How does a protein grip an exposed strand and a neighbouring helix, where greasy side chains lie among charged ones? The strand offers backbone hydrogen bonds, but any polar group that gets buried gives up water and needs a new partner. This is the problem a DUF3396 domain-containing protein from a Rhodocyclaceae bacterium poses for our nanobody. Structures and binding effects here all come from computer prediction, not from experiment.

Target: MSLLFRSEFCAALAPGRIELTRLAYGLRRRVEAWRRADLSPAAGDADGWRFVLEGLSSMLQGDRSVRGRLKVVLSSHWVRFQVIPWNPEIDSPAEFAGYARACFERVYGELASAWEIRFDEAPTGRGRMACAIDRELLEGISRVTRESGCRLAGVQPYLMHAFNPLAMPLGRRNFLFVLAEPGRVTLAAGNRGGWASVRNCSVDVDEAGLRALVERELNLLGGSGQPEVIIHAPRIAAEQLEGIAALGWKLVPAGGTSDYAMAWGTGAP

Starting nanobody: QVQLQESGGGLVQPGGSLRLSCAASGTIGSDGKMGWYRQAPGKERELVASIKGNKFREYAESVEGRFTISRDNVKNTLYLQMNSLKPEDTAMYYCRDQDSDSWGQGTQVTVSS

Backbone model:
Amino acid sequence: MSLLFRSEFCAALAPGRIELTRLAYGLRRRVEAWRRADLSPAAGDADGWRFVLEGLSSMLQGDRSVRGRLKVVLSSHWVRFQVIPWNPEIDSPAEFAGYARACFERVYGELASAWEIRFDEAPTGRGRMACAIDRELLEGISRVTRESGCRLAGVQPYLMHAFNPLAMPLGRRNFLFVLAEPGRVTLAAGNRGGWASVRNCSVDVDEAGLRALVERELNLLGGSGQPEVIIHAPRIAAEQLEGIAALGWKLVPAGGTSDYAMAWGTGAP
Amino acid sequence: QVQLQESGGGLVQPGGSLRLSCAASGTIGSDGKMGWYRQAPGKERELVASIKGNKFREYAESVEGRFTISRDNVKNTLYLQMNSLKPEDTAMYYCRDQDSDSWGQGTQVTVSS
């Protein structure tokens, strides 16, 4: 048992950008914005994460090495999502892992062999959210973290980092959760405690474009009950989203400033 | 070994600007990391801004949007443009070359009415 409170750190990684927050610990836990880096794109790094890992290494190996636990949050640019349908013939974790991999292989073929696949828990009979992340990226995160003297607490997609604080209040209701990042919009629908669909779009939108994407997704979901639309778009200025608020869709702000919104997520510390 | 010399500090009123320079003697790699750190009385030394090559810039939250780091590889000089200065920016400012772990002697910045 440690008699000392340790700060935890969160590193949010996105194309051209790193946000670093730390958790100050005392009588009340608080997340603090700490440091942020901007990176120019590197030639020959089409995905952009290799250069961002070099940047993370540089940030963590400064005068004050990060000590303690580090959580990494990954932009939707570097994550592929699927909702894995329930299959009554699957009744063990190992069987489900194989089934999830087969689902990704069916869509992506041999590309999926380079990915690590993770999935959430879900009620029996419901779809489960699964994500695929390049194995080399995950290994790089682990290496950078270890070389900096930190313990890697976990790697989480931004979608889940932003959504998870909202899950309990939503319960079994129909919802459409919309996450907007620079150059990327992810739309995830759920009902009755499980996931129904996910779409990860490479697109850069203003208010009108975001509205159009949401309306199209609502049409694709069909007419069964109107889902609660919940939008997290912290990099779009609030005055540019006033038309969306007037539609009765819920805007969920970051837990802190917009400059550190990805690392903060949607919840209070 | 790299020797570093800061200049450009001084007394300035709140809201004012200063530009710090750090002249380096010796070899600094094109991908080398250099930075500005500051230490106020009774406080620990803290990172203000750093730059690696010309493609990677990092800032402490407390100076973001107000300070700009840059380097001139031809002159072997690191700069810190400090705008919208506040009394809490008062400190001794140090230049550092990360690869050689070399530090300058510092330049005082005082922001006071």

Numbering runs sequentially along each chain, not by an antibody scheme. At the start, the binder's CDR2 loop pairs its backbone with target Arg36, Asp38 and Ser40. Each trial edits the working design, the best binder so far.

## Trial 1: positions 56 and 57

What happens if we change phenylalanine 56 to leucine and arginine 57 to serine?

Prediction: The effect is negative, with no reliable binding pose. Phe56 lies between strand and helix, against target Ala37, Leu39, Gly55, Ser58 and Met59, while Arg57 pairs its backbone with target Asp38. Leucine may fill that space less well.

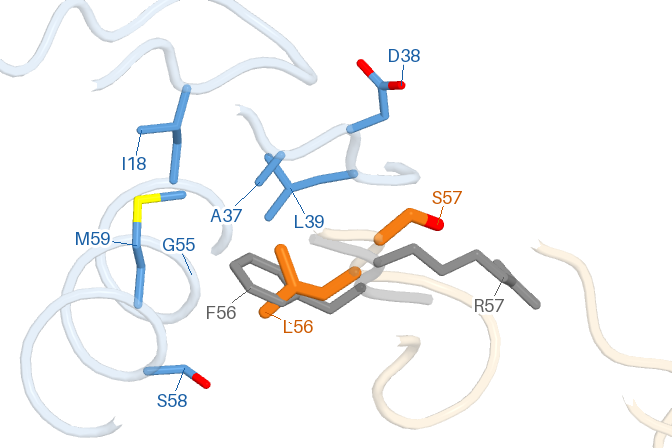
Leu56 and Ser57 (orange) replace the old side chains (gray) near target Ala37, Asp38, Leu39 and Met59 (blue). The close-ups each come from a single predicted structure, whose polar contacts are dashed; the text follows the consensus of the predictions, so the two can differ.

## Trial 2: positions 52 and 59

And lysine 52 to isoleucine with tyrosine 59 to phenylalanine?

Prediction: A negative effect, and the pose becomes uncertain. In CDR2, Lys52 only grazes target Ser58, and Tyr59 bonds to target Arg36 through its backbone. These contacts do not explain the loss.

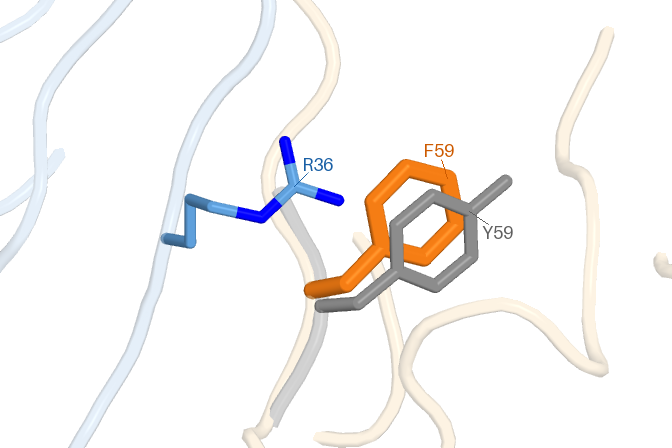
Tyrosine 59 to phenylalanine, beside target Arg36.

## Trial 3: positions 55 and 56

What about lysine 55 to tryptophan and phenylalanine 56 to tyrosine?

Prediction: The effect is strongly positive. Lys55 rests on target Ser40 and Phe51; tryptophan keeps the backbone bond to Ser40 and spreads across Leu39, Phe51, Glu54 and Gly55. Tyr56 retains phenylalanine's packing and adds a hydrogen bond to the target's Met59 backbone. Broader nonpolar cover and a partnered hydroxyl may both help. Both edits enter the working design.

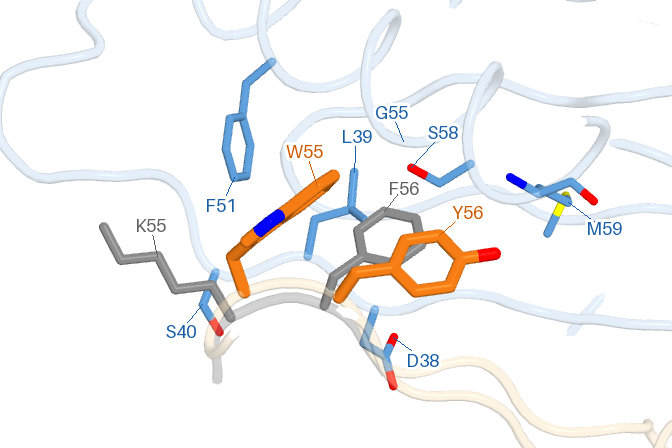
Trp55 and Tyr56 among target Leu39, Ser40, Phe51 and Met59.

## Trial 4: positions 57 and 96

Does it matter if we change arginine 57 to histidine and arginine 96 to serine?

Prediction: The effect is neutral, and neither edit is kept. His57 preserves the backbone pairing with target Asp38. In CDR3, Arg96 merely brushes target Gly62, and serine makes no lasting contact. Neither arginine seems essential.

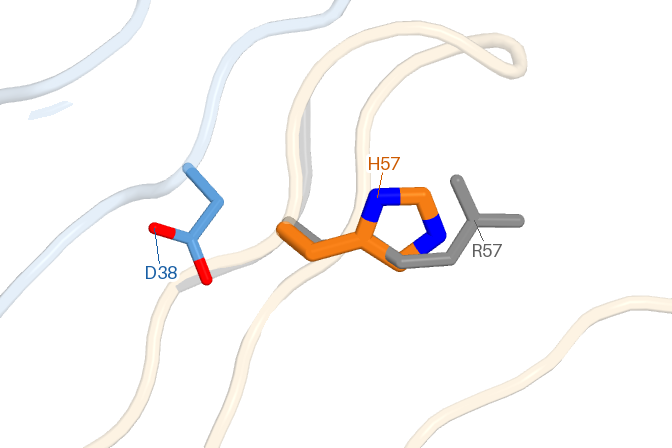
Arginine 57 to histidine, beside target Asp38.

## Trial 5: positions 52 and 54

How do lysine 52 to arginine and asparagine 54 to glutamine fare?

Prediction: Their effect is strongly negative. Arg52 keeps lysine's current hydrogen bond to target Ser58 and adds a salt bridge to Glu54, while binder position 54 still skims target Ser40. Elsewhere, binder Glu61 loses packing on target Trp34, and binder Gln98 its bond to Gln61. A new salt bridge guarantees no net gain.

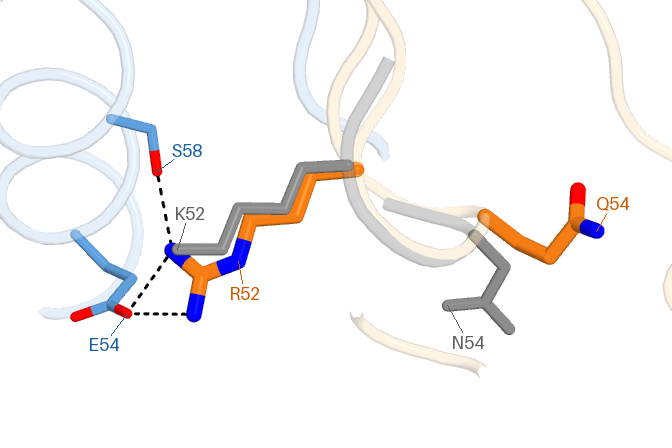
Arg52 and Gln54, with target Glu54 and Ser58.

## Trial 6: positions 56 and 57

What follows from tyrosine 56 to valine and arginine 57 to methionine?

Prediction: A large negative effect, with no dependable pose. Methionine could still pair its backbone with target Asp38, but valine has neither the ring nor the hydroxyl that meets target Met59, making it the likelier cause.

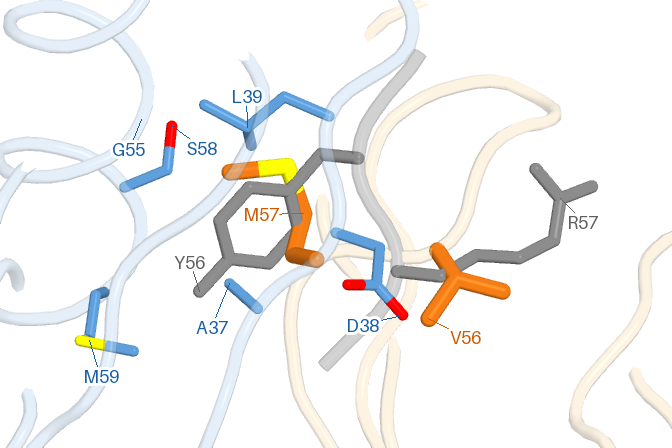
Val56 and Met57, overlaid on the working design's pose near target Asp38, Leu39 and Met59.

## Trial 7: positions 55 and 56

Suppose we change tryptophan 55 to arginine and tyrosine 56 to phenylalanine?

Prediction: The effect is negative. Arg55 still touches target Phe51 and reaches Ala42, but leaves Leu39, Glu54 and Gly55. Phe56 packs as before without bonding to target Met59. Either loss could matter.

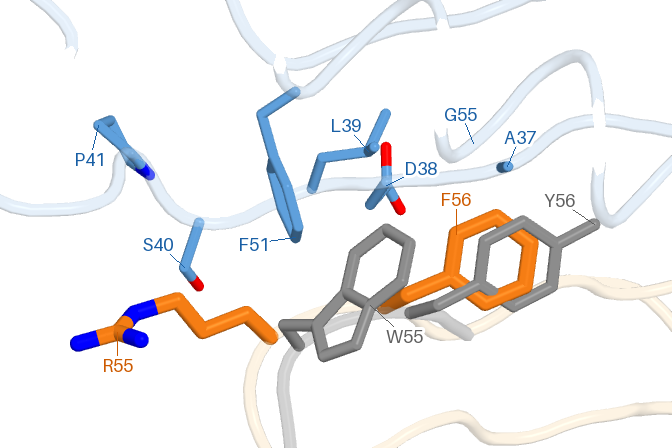
Arg55 and Phe56 near target Leu39, Ser40 and Phe51.

## Trial 8: positions 58 and 98

What do glutamate 58 to lysine and glutamine 98 to glycine do?

Prediction: They have a strongly negative effect and leave the pose unresolved. Glu58 in CDR2 forms a salt bridge with target Arg35, which would probably repel lysine. Glycine also removes the CDR3 side chain that bonds to the target's Gln61 backbone.

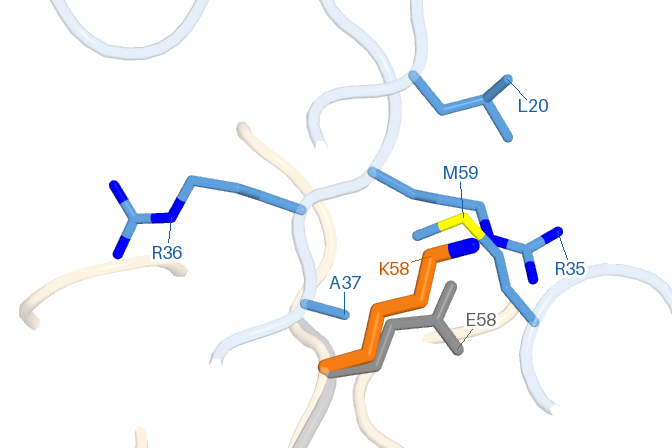
Glutamate 58 to lysine, overlaid on the working design's pose near target Arg35, Ala37 and Met59.

## Trial 9: positions 56 and 96

Now, what of tyrosine 56 to asparagine with arginine 96 to lysine?

Prediction: Strongly negative, without a trustworthy pose. Arg96 hardly touches the target, so suspicion falls on asparagine, a short polar group replacing a ring packed against target Leu39 and Met59.

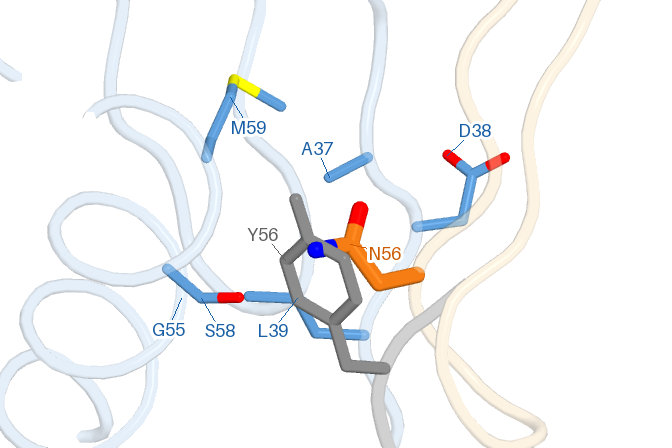
Tyrosine 56 to asparagine, near target Ala37, Leu39 and Met59.

## Trial 10: positions 56 and 58

Where do tyrosine 56 to serine and glutamate 58 to tyrosine lead?

Prediction: To a large negative effect and no settled pose. Serine's hydroxyl probably cannot reach the target's Met59 backbone, and Tyr58 puts bulk where a charge paired with target Arg35.

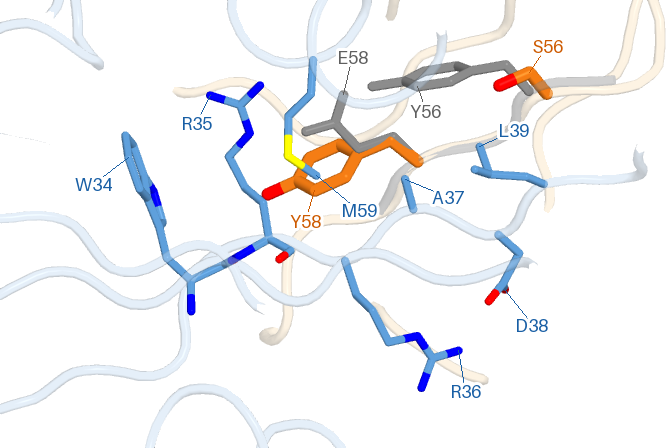
Ser56 and Tyr58, overlaid on the working design's pose near target Arg35, Leu39 and Met59.

## Trial 11: positions 58 and 59

What if we change glutamate 58 to glycine and tyrosine 59 to tryptophan?

Prediction: The effect is negligible, so the working design stands. Glycine gives up the salt bridge to target Arg35 and the packing on Met59. Trp59 keeps the backbone bond to target Arg36 and adds packing on Arg36, Ala37 and Asp38, perhaps compensating.

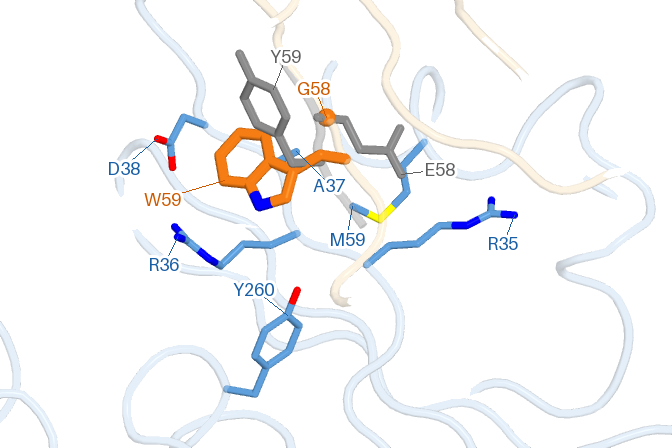
Gly58 and Trp59 beside target Arg35, Arg36, Ala37 and Asp38.

## Trial 12: positions 57 and 98

How about arginine 57 to threonine and glutamine 98 to arginine?

Prediction: Here the effect is negative. Both positions keep their bonds, to the backbones of target Asp38 and Gln61 respectively. Binder Lys52 loses its bond to target Ser58, but the contacts offer no clear explanation.

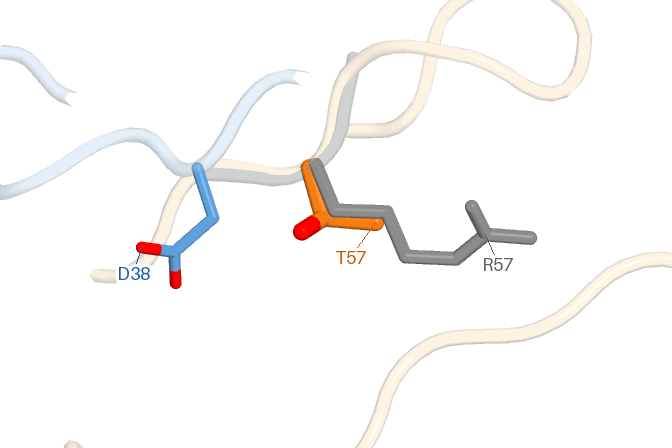
Arginine 57 to threonine, beside target Asp38.

## Trial 13: positions 58 and 98

What comes of glutamate 58 to valine and glutamine 98 to tyrosine?

Prediction: A strongly negative effect, with the pose in doubt. Valine cannot pair with target Arg35, and this time nothing like Trp59 might compensate. Tyrosine may also fit poorly beside target Gln61.

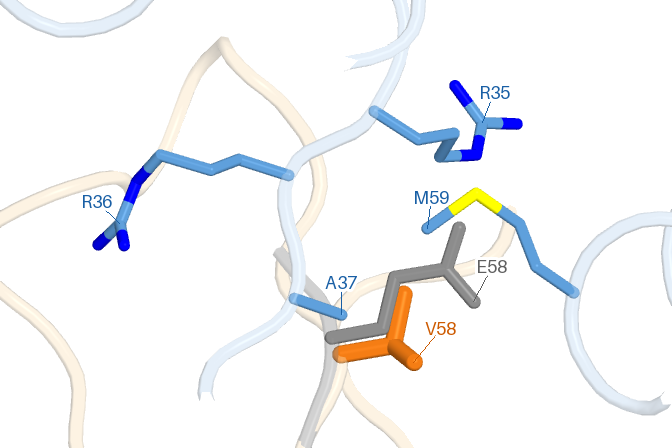
Glutamate 58 to valine, near target Arg35, Ala37 and Met59.

## Trial 14: positions 55 and 56

And if we change tryptophan 55 to methionine and tyrosine 56 to asparagine?

Prediction: The effect is heavily negative, and no convincing pose emerges. Both rings covering target Leu39 and Gly55 disappear, and smaller side chains probably cannot replace their broad contact.

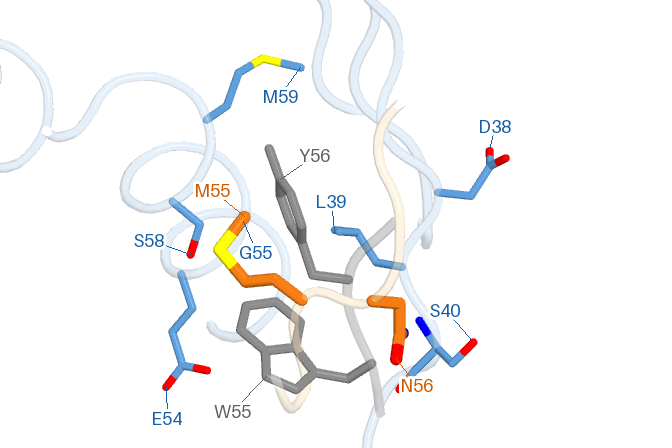
Met55 and Asn56, overlaid on the working design's pose near target Leu39, Gly55 and Met59.

## Trial 15: positions 33 and 98

What do we expect from lysine 33 to leucine and glutamine 98 to isoleucine?

Prediction: A positive effect. Lys33 in CDR1 bonds to the target's Ser58 backbone but sits near the like-charged Arg35; leucine removes that charge and packs on Ser58 and Gln61. Ile98 trades its bond to target Gln61 for packing on Gln61 and Gly62. Framework Tyr37 and Leu47 gain contacts with target Gly62, suggesting a snugger fit. Both edits are carried forward.

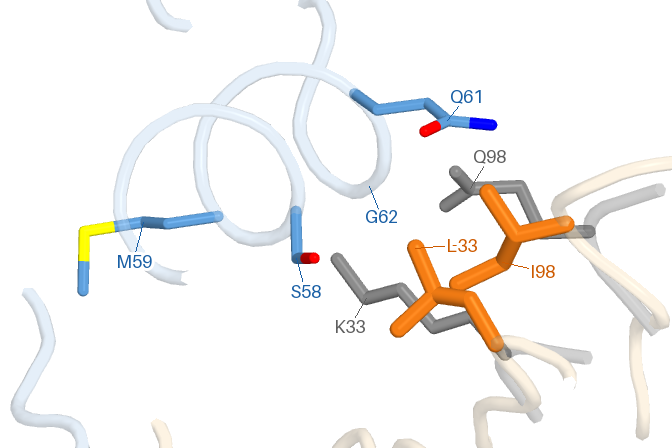
Leu33 and Ile98 against target Ser58, Gln61 and Gly62.

## Trial 16: positions 52 and 57

What results from lysine 52 to histidine and arginine 57 to leucine?

Prediction: The effect is strongly negative. Lys52 now forms a salt bridge with target Glu54, which histidine exchanges for a hydrogen bond to Ser58. Leu57 keeps the backbone pairing with target Asp38, but binder Leu33 and Asp99 lose contact with target Gln61. These losses may add up.

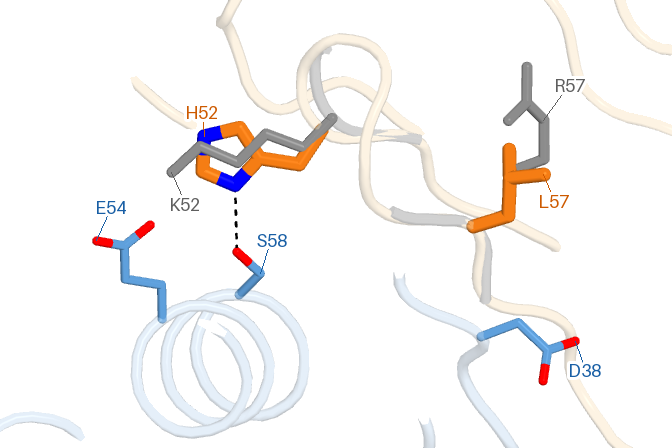
His52 and Leu57, with target Asp38, Glu54 and Ser58.

## What does this target want?

The best design comes from trial 15. Carrying Leu33, Trp55, Tyr56 and Ile98, it is predicted to bind far better than the start.

Final nanobody: QVQLQESGGGLVQPGGSLRLSCAASGTIGSDGLMGWYRQAPGKERELVASIKGNWYREYAESVEGRFTISRDNVKNTLYLQMNSLKPEDTAMYYCRDIDSDSWGQGTQVTVSS

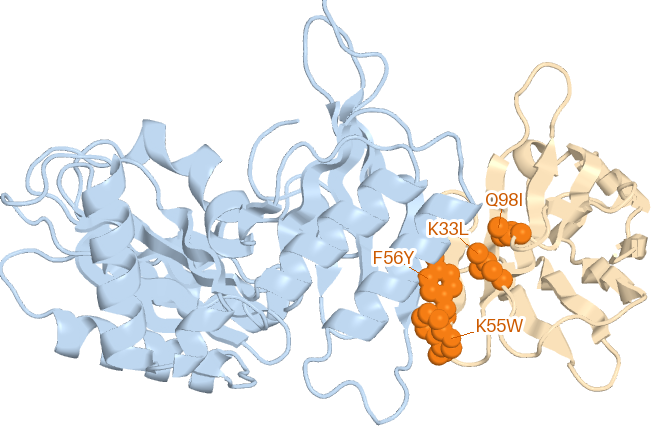
The final complex, with target pale blue, binder pale orange and changed side chains as orange spheres.

The predictions favor backbone pairing from binder positions 55, 57 and 59 along the target strand, with large aromatics between strand and helix: Trp55 over target Phe51, and Tyr56 bonding to the Met59 backbone. They also favor aliphatic side chains at 33 and 98 against the helix around target Gln61. Since edits come in pairs, individual credit remains an inference.

Around this core, the modelled interface pairs binder Lys52, Glu58 and Glu64 with target Glu54, Arg35 and Arg36 respectively, while the untested framework Glu61 holds target Trp34. The predictions argue against a nonaromatic residue at 56, replacing Lys52, or removing Glu58 without adding packing nearby.